The target was the cell division protein SepF from a Candidatus Aenigmatarchaeota archaeon: MGLLSDLFKGLKAEEDLMEVPEEGEERPRVNVRVEKLHDFVDVERISRLLKEGNIIFLKTAELQKKDLGEFQNSVQKLKRNCTQFGWDIVGLEEGYLILTPAFARIER

The starting binder was a nanobody of 114 residues: QVQLVESGGGLVQAGGSLRLSCAASGSIFGTLYEGWYRQAPGKQRELVAAILSEDDIKYADSVKGRFTLSRDNAKNTVYLQMNSLKPEDTAVYYCNVFSVDNYWGQGTQVTVSS

The two are predicted to dock like this:
Amino acid sequence: MGLLSDLFKGLKAEEDLMEVPEEGEERPRVNVRVEKLHDFVDVERISRLLKEGNIIFLKTAELQKKDLGEFQNSVQKLKRNCTQFGWDIVGLEEGYLILTPAFARIER
Amino acid sequence: QVQLVESGGGLVQAGGSLRLSCAASGSIFGTLYEGWYRQAPGKQRELVAAILSEDDIKYADSVKGRFTLSRDNAKNTVYLQMNSLKPEDTAVYYCNVFSVDNYWGQGTQVTVSS
């Protein structure tokens, strides 16, 4: 159970009155997807995943090497979509982006 | 709000050297890409050199072997060392940082006389 189990254990140690859902029961889950941006057409795919409520960890370095202009256009389109739909986006080192759906914000 | 400040431009004889600097007011380098573009009168802006993700450096063919791009993260500064300058290198040089948001400096003039 790794880090998730440790986190839940910490919350439980404070004797809270709130029940923590068990693995396997109906509970809200947010998927974090690790994706690659291969070309401009992928912007639609990534945007669809965000509309579905996924958090996206997006690798872009390969596209930067292949076509810097297409890379720039793709990220700018992702940014415009984020503004339009209330999503969030931030750049990380080594060409990764984090994108979050409307219910989540990236704390800065 | 992050600002980019270019310096180091000027007038130089053909064959000479200049070093351009671009200092950022905040820590925005090293995420997606940063580098330099240039625009000569009557021409479109063109890429000169960029540090890409994973620290790969891309140069325009016309400057390879003569220009060297580097970054000093501690100073939030990128440098463009320009050697063996030619009259066709005459242009306004712009610092550009792309970190999801697209930042441009005001530009610095480089004039290479024959």
């Amino acid at each position: 159970m790794g880090l998730l189990s440790d986190l839940f254990k910490g919350l439980k140690a404070e004797e809270d009155l709130m029940e923590v859902p068990e693995e396997g029961e109906e509970r809200p889950r947010v998927n974090v997807r690790v994706e690659k941006l291969h070309d401009f057409v992928d912007v639609e795919r990534i945007s669809r995943l965000l509309k579905e409520g996924n958090i996206i960890f997006l690798k872009t370095a390969e596209l930067q090497k292949k076509d810097l202009g297409e890379f720039q256009n793709s990220v700018q389109k992702l940014k415009r979509n984020c503004t339009q739909f209330g999503w969030d986006i931030v750049g990380l080192e080594e060409g990764y982006l984090i994108l979050t759906p409307a219910f989540a914000r990236i704390e800065r | 709000q992050v600002q980019l400040v270019e310096s180091g431009g000027g007038l130089v004889q053909a064959g000479g050297s200049l070093r351009l600097s671009c200092a950022a007011s905040g820590s925005i380098f090293g995420t997606l890409y940063e580098g330099w573009y240039r625009q000569a009168p009557g021409k479109q802006r063109e890429l000169v050199a960029a540090i890409l993700s994973e620290d790969d450096i891309k140069y325009a063919d016309s400057v390879k072997g003569r220009f060297t791009l580097s970054r000093d993260n501690a100073k939030n500064t990128v440098y463009l060392q320009m050697n063996s300058l030619k009259p066709e290198d005459t242009a306004v040089y712009y610092c550009n940082v792309f970190s999801v948001d697209n930042y441009w400096g005001q530009g610095t003039q480089v004039t290479v006389s024959s």

The site on SepF combined a helical stretch, from Ala61 to Lys79, with strand and loop residues between Ile89 and Leu97. The nanobody's CDR1 lay across both parts, CDR2 met the target around Gln64 and Lys65, and CDR3 reached from target Phe71 to Lys79, Ile89 and Val90. Numbering is sequential along each chain and follows no antibody scheme. All structures and outcomes were computed rather than measured, and real binding may differ.

The first candidate carried p.Val100Asn in CDR3, where the valine had rested against target Lys79, Ile89 and Val90. Predicted engagement of the target fell far below that of the starting design. The variant could not be placed reliably on SepF, so its contacts were unknown. A polar amide was probably a poor substitute for valine on this largely hydrocarbon surface.

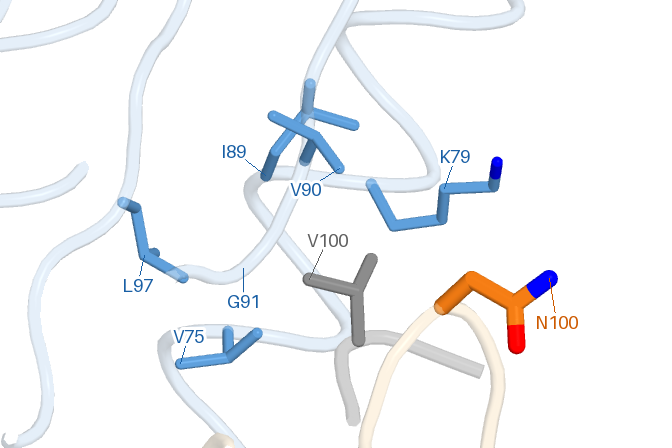
The p.Val100Asn variant laid onto the earlier design's pose, with the old side chain gray, the new one orange and target residues, including Lys79, Ile89 and Val90, blue. Here and below, any dashes link polar atoms that lie close in one sampled model; a bond that most other predictions lack is treated as absent in the text.

In CDR2, p.Leu52Arg replaced a leucine that lay against target Lys65 and Leu68. The edit left predicted binding about the same and was not kept. The arginine touched target Gln64 and Lys65 and hydrogen-bonded to the Gln64 backbone, while binder Phe29 reached target Val90. These gains may have offset the loss of binder Asp56's salt bridge to target Lys65 and of binder Thr31's contacts with target Leu92 and Gly95.

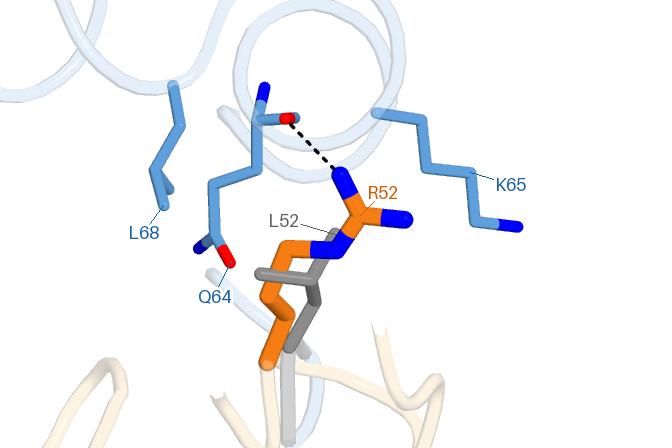
The edit p.Leu52Arg beside target Gln64, Lys65 and Leu68.

The neighboring edit p.Ser53Asp altered a serine that hydrogen-bonded to target Gln64 and the Gly95 backbone and touched Glu94. In the computational screen, it was predicted to weaken binding greatly. Aspartate kept only the Glu94 contact, and binder Thr31 and Glu54 also lost contacts. A carboxylate cannot donate hydrogen bonds as a hydroxyl does, and it was probably repelled by the target's glutamate.

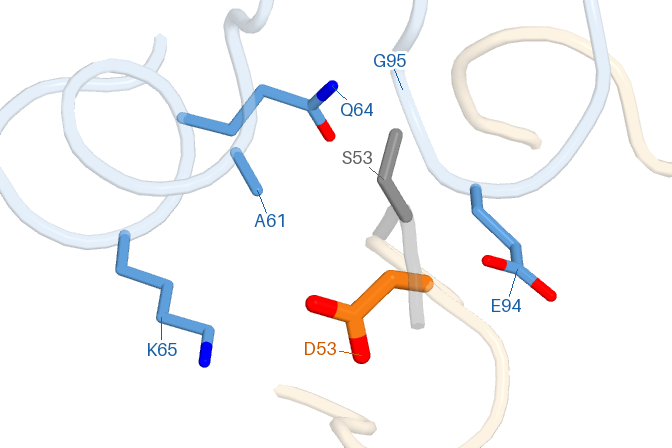
The edit p.Ser53Asp among target Gln64, Glu94 and Gly95.

At the base of CDR3, p.Asn96Met changed a residue with no steady target contact. Modelled engagement improved, and this candidate became the working design. Methionine made no steady contact either, but binder Asn102 gained a hydrogen bond to target Gln72, while binder Glu54 lost its salt bridge to target Lys65. The benefit may have been indirect, through the way CDR3 was supported.

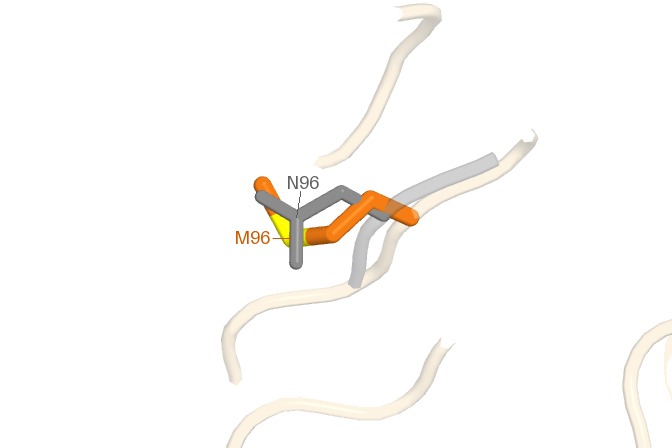
The edit p.Asn96Met, with no target residue near enough to be drawn.

The next candidate carried p.Phe98Leu, at a CDR3 ring that covered target Phe71, Gln72, Val75 and Gln76. The edit sharply weakened predicted binding. Leucine reached only Phe71; binder Val100 also lost a contact with target Val75, and binder Asn102 lost its hydrogen bond. The branched side chain may have fitted the helix poorly and unsettled the adjoining loop.

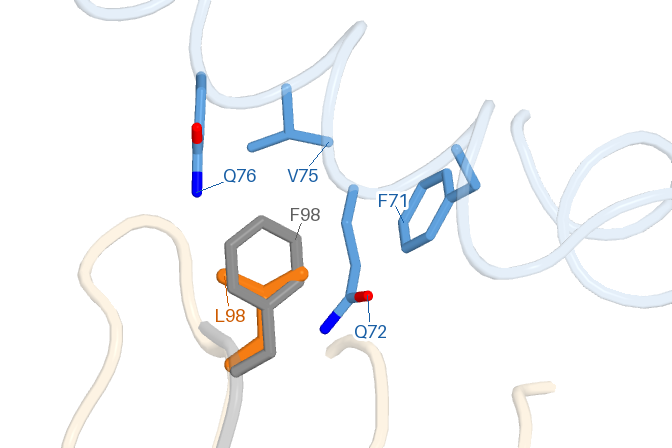
The edit p.Phe98Leu facing target Phe71, Gln72, Val75 and Gln76.

Two CDR3 edits came together in p.Ser99Ala and p.Asn102Pro. The serine had grazed target Gly91, and the asparagine had hydrogen-bonded to target Gln72. The pair was predicted to strengthen binding, and both joined the working design. Alanine had no steady contact and proline only brushed target Gln76, so direct contacts did not explain the gain. A more favorable loop shape was possible, but neither edit could be credited alone.

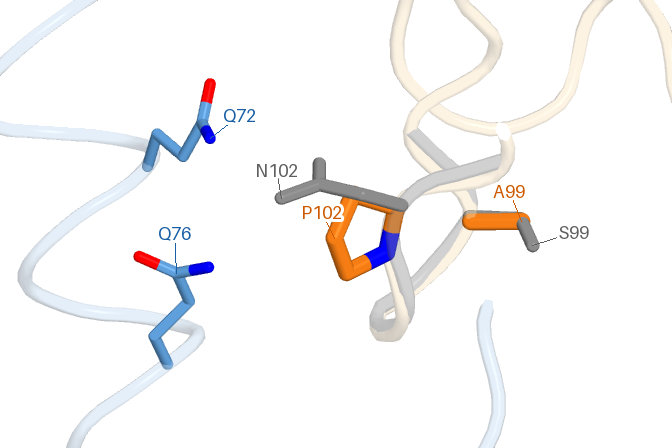
The edits p.Ser99Ala and p.Asn102Pro with target Gln72 and Gln76.

The edit p.Pro102Leu then replaced that proline at its light contact with target Gln76. Computed engagement was comparable to that of the working design, which kept proline. Leucine merely skimmed target Gln72 and Gln76, suggesting a peripheral position where proline's rigid ring was not essential.

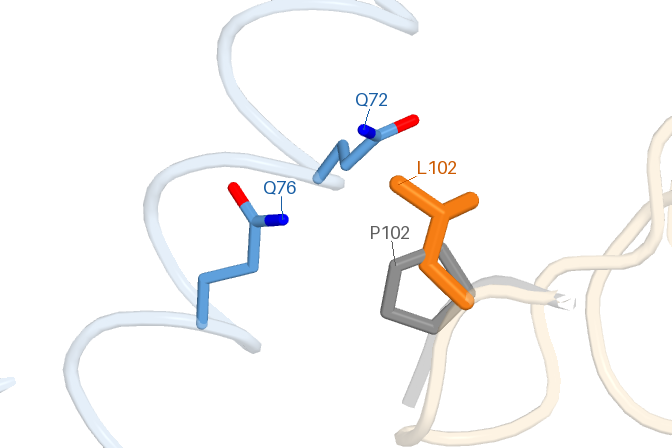
The edit p.Pro102Leu near target Gln72 and Gln76.

In CDR1, p.Tyr33Pro removed a tyrosine that lay against target Leu68 and Phe71 and hydrogen-bonded to Gln72. This greatly weakened modelled binding. Proline retained only Leu68, and the nanobody shifted: CDR3 made new contacts with target Leu68 and Gln72, while binder Thr31 left the target's strands. Losing the aromatic ring and hydroxyl probably mattered, and proline may also have distorted the backbone.

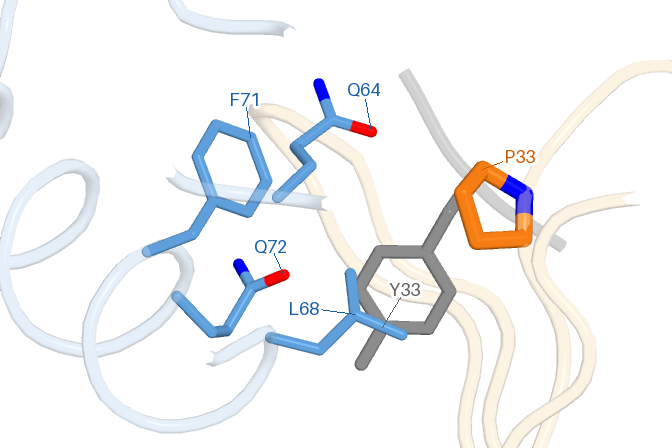
The edit p.Tyr33Pro with target Leu68, Phe71 and Gln72.

The edit p.Val100Asn recurred in the current working design, where the valine touched target Val75, Lys79, Ile89 and Val90. The screen predicted far weaker binding. Once again no reliable pose emerged, suggesting that the intervening CDR3 edits had not relieved the need for a nonpolar side chain here.

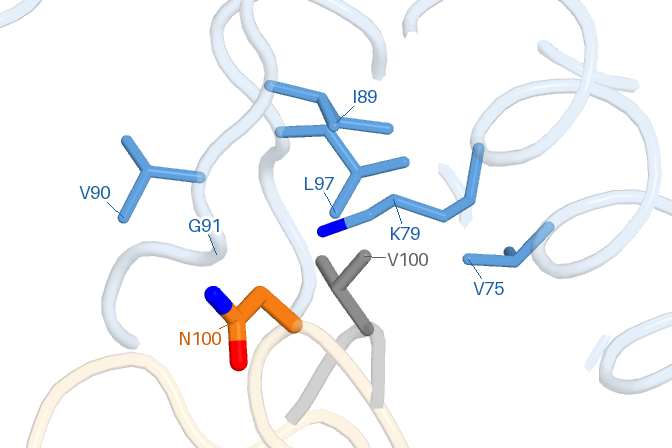
The p.Val100Asn variant laid onto the earlier design's pose, beside target Val75, Lys79, Ile89 and Val90.

Another candidate combined p.Tyr33Arg with p.Asp56Gly. The tyrosine had engaged target Leu68, Phe71 and Gln72, and the CDR2 aspartate had paired with target Lys65. Predicted engagement dropped far below that of the working design. Arginine kept only a hydrogen bond to Gln72, glycine made no steady contact, and binder Thr31 lost its strand contacts. Aromatic packing and a salt bridge had gone together, and this candidate alone could not apportion the cost.

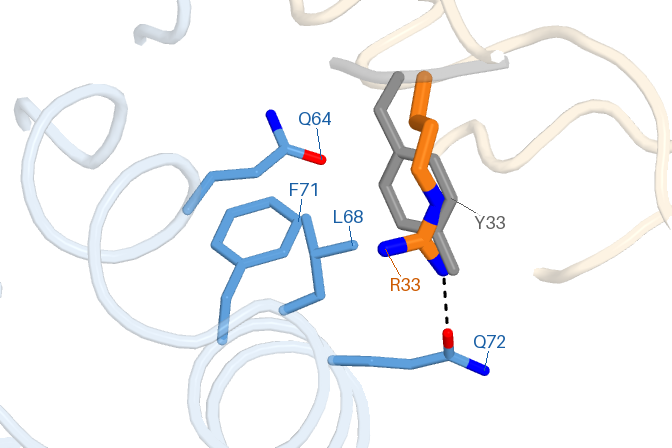
The edit p.Tyr33Arg with target Gln64, Leu68, Phe71 and Gln72.

With p.Val100Trp, an indole replaced the small side chain lying on target Val75, Lys79, Ile89 and Val90. The edit weakened predicted binding. Tryptophan kept all those partners and added target Gly91, but binder Thr31 lost its contacts with target Gly91, Leu92 and Gly95. Hydrophobicity alone seemed insufficient, perhaps because the large ring crowded the space shared with CDR1.

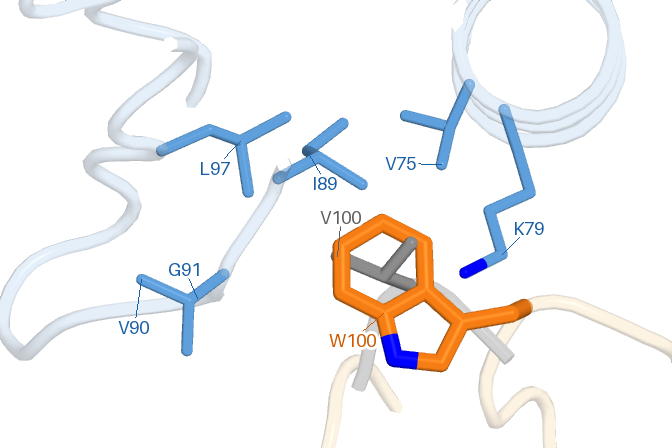
The edit p.Val100Trp among target Val75, Lys79, Ile89, Val90 and Gly91.

The edit p.Phe98Gln put an amide in place of the ring spanning target Phe71, Gln72, Val75 and Gln76. It was predicted to leave binding essentially unchanged and was not adopted. Glutamine scarcely reached Gln72, binder Thr31 lost its strand contacts, and binder Phe29 met target Val90. The ring therefore appeared replaceable. The Phe29 contact may have compensated, but the contacts did not clearly explain why glutamine was tolerated when leucine was not.

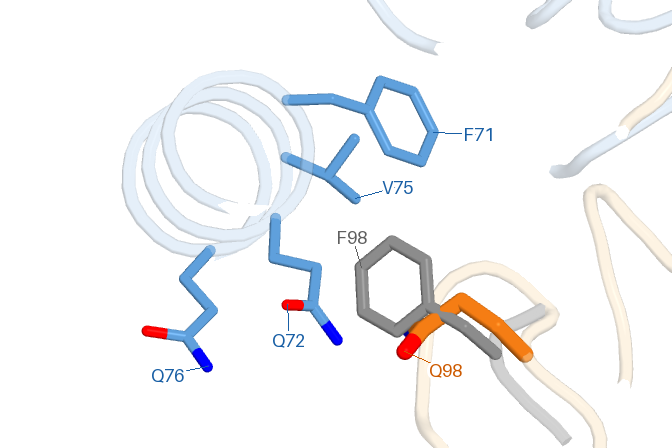
The edit p.Phe98Gln facing target Phe71, Gln72, Val75 and Gln76.

Next, p.Tyr33Arg appeared alone, at the tyrosine that met target Leu68, Phe71 and Gln72. Modelled engagement was reduced. Arginine touched Leu68 and hydrogen-bonded to Gln72 but missed Phe71. Binder Thr31 lost its strand contacts, although binder Leu32 and Glu54 gained contacts with target Gln64 and Glu94, respectively. As with proline, the missing aromatic contact was a likely cause. The larger loss in the paired candidate suggested that removing binder Asp56 had carried its own cost there.

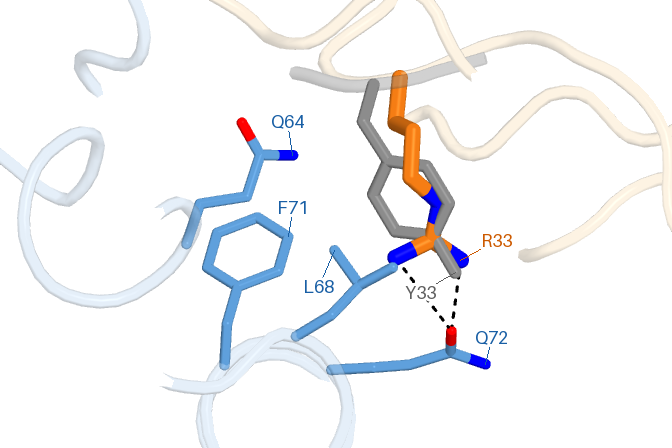
The edit p.Tyr33Arg beside target Leu68, Phe71 and Gln72.

The edit p.Lys58Asp reversed the charge of a CDR2 residue that only grazed target Leu68. It left computed binding about the same, and lysine stayed. Aspartate made no steady contact, so charge probably mattered little at this edge of the site.

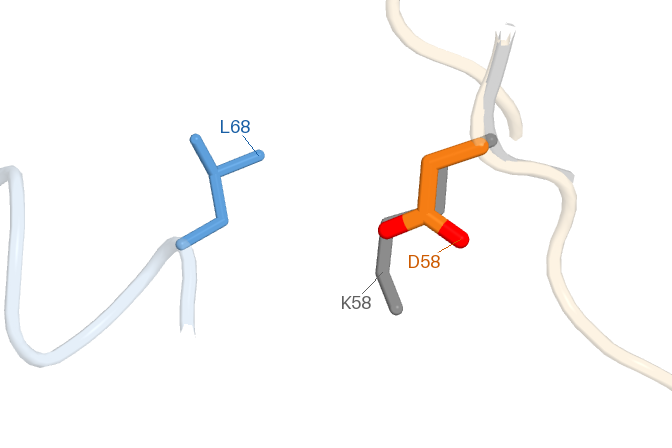
The edit p.Lys58Asp near target Leu68.

The reversion p.Met96Asn restored the original residue where methionine now lightly touched target Gln72. In the screen, it was predicted to weaken binding. Asparagine touched Gln72 just as lightly, and binder Tyr33 and Tyr37 even gained contacts with that residue. Methionine had thus been favored in two backgrounds, possibly for its packing within the nanobody, since the interface contacts offered no explanation.

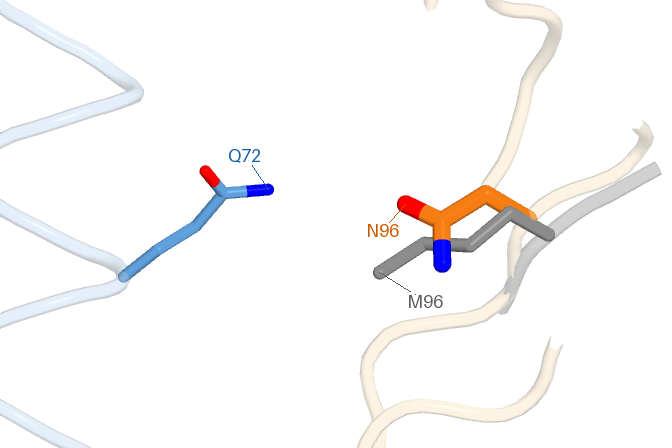
The edit p.Met96Asn near target Gln72.

A further candidate joined p.Leu32Phe to p.Val100Phe. The CDR1 leucine had touched target Phe71, Gly95 and Leu97, and the valine target Val75, Lys79, Ile89 and Val90. Predicted engagement was lower than in the working design. Binder Phe32 traded Gly95 for Val75, binder Phe100 added target Gly91 and Leu97, and binder Thr31 lost its strand contacts. Two rings converging on one patch may have overfilled it, though their separate effects were unknown.

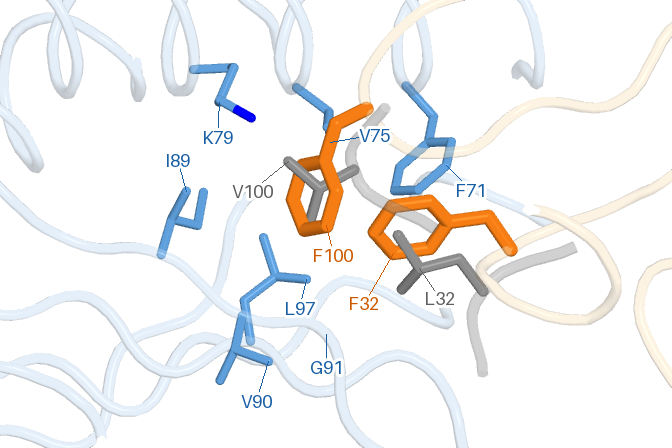
The edits p.Leu32Phe and p.Val100Phe around target Phe71, Val75, Ile89, Gly91 and Leu97.

In CDR1, p.Thr31Ile replaced the threonine that lay on target Gly91 and Leu92 and shared a backbone hydrogen bond with Gly95. The edit strengthened predicted binding and entered the working design. Isoleucine itself only brushed Leu92, but binder Phe29 settled against target Val90 and Arg108, and binder Leu32 reached target Gly91. The gain probably came from this repacking of neighboring residues. It also cautioned against blaming earlier losses on the threonine's contacts alone.

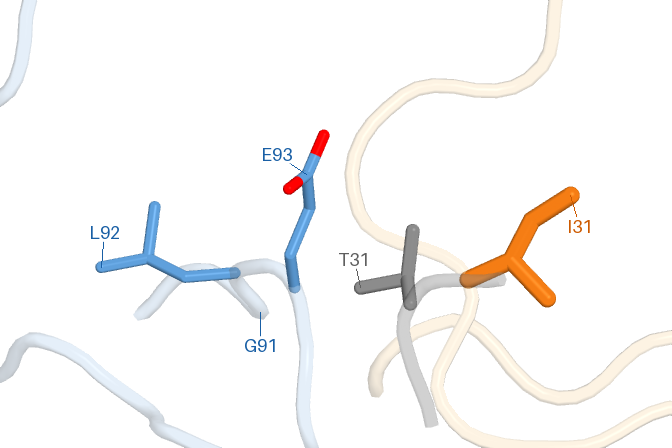
The edit p.Thr31Ile beside target Gly91, Leu92 and Glu93.

That candidate was the best overall. It carried p.Thr31Ile, p.Asn96Met, p.Ser99Ala and p.Asn102Pro, had a confidently modelled interface, and was predicted to bind far better than the starting design.

Its sequence was: QVQLVESGGGLVQAGGSLRLSCAASGSIFGILYEGWYRQAPGKQRELVAAILSEDDIKYADSVKGRFTLSRDNAKNTVYLQMNSLKPEDTAVYYCMVFAVDPYWGQGTQVTVSS

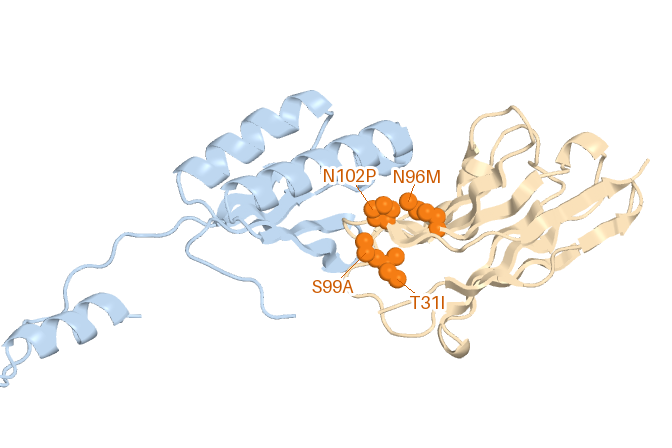
The whole final complex, with the target pale blue, the binder pale orange and the side chains that differ from the start as orange spheres.

Taken together, the predictions favored a binder that covered SepF's nonpolar surface with closely fitting side chains. Binder position 100 did best with a small hydrophobic valine against target Val75, Ile89 and Val90, and position 33 with a tyrosine that both touched target Phe71 and hydrogen-bonded to Gln72. Binder Leu32 and Phe98 completed this center, although glutamine was tolerated at 98. Around it, binder Ser53 supplied a small hydrogen-bonding group for target Gln64, binder Glu54 and Asp56 paired with target Lys65, and binder Asp101 paired with target Lys79, though none of these salt bridges was edited alone.

The predicted gains came from binder residues that ended with little direct contact: isoleucine at 31, methionine at 96, and alanine at 99 together with proline at 102. Positions 52, 58 and 102 each tolerated a quite different side chain. The predictions disfavored asparagine or tryptophan at 100, paired phenylalanines at 32 and 100, proline or arginine at 33, leucine at 98, and a negative charge at 53 beside target Glu94.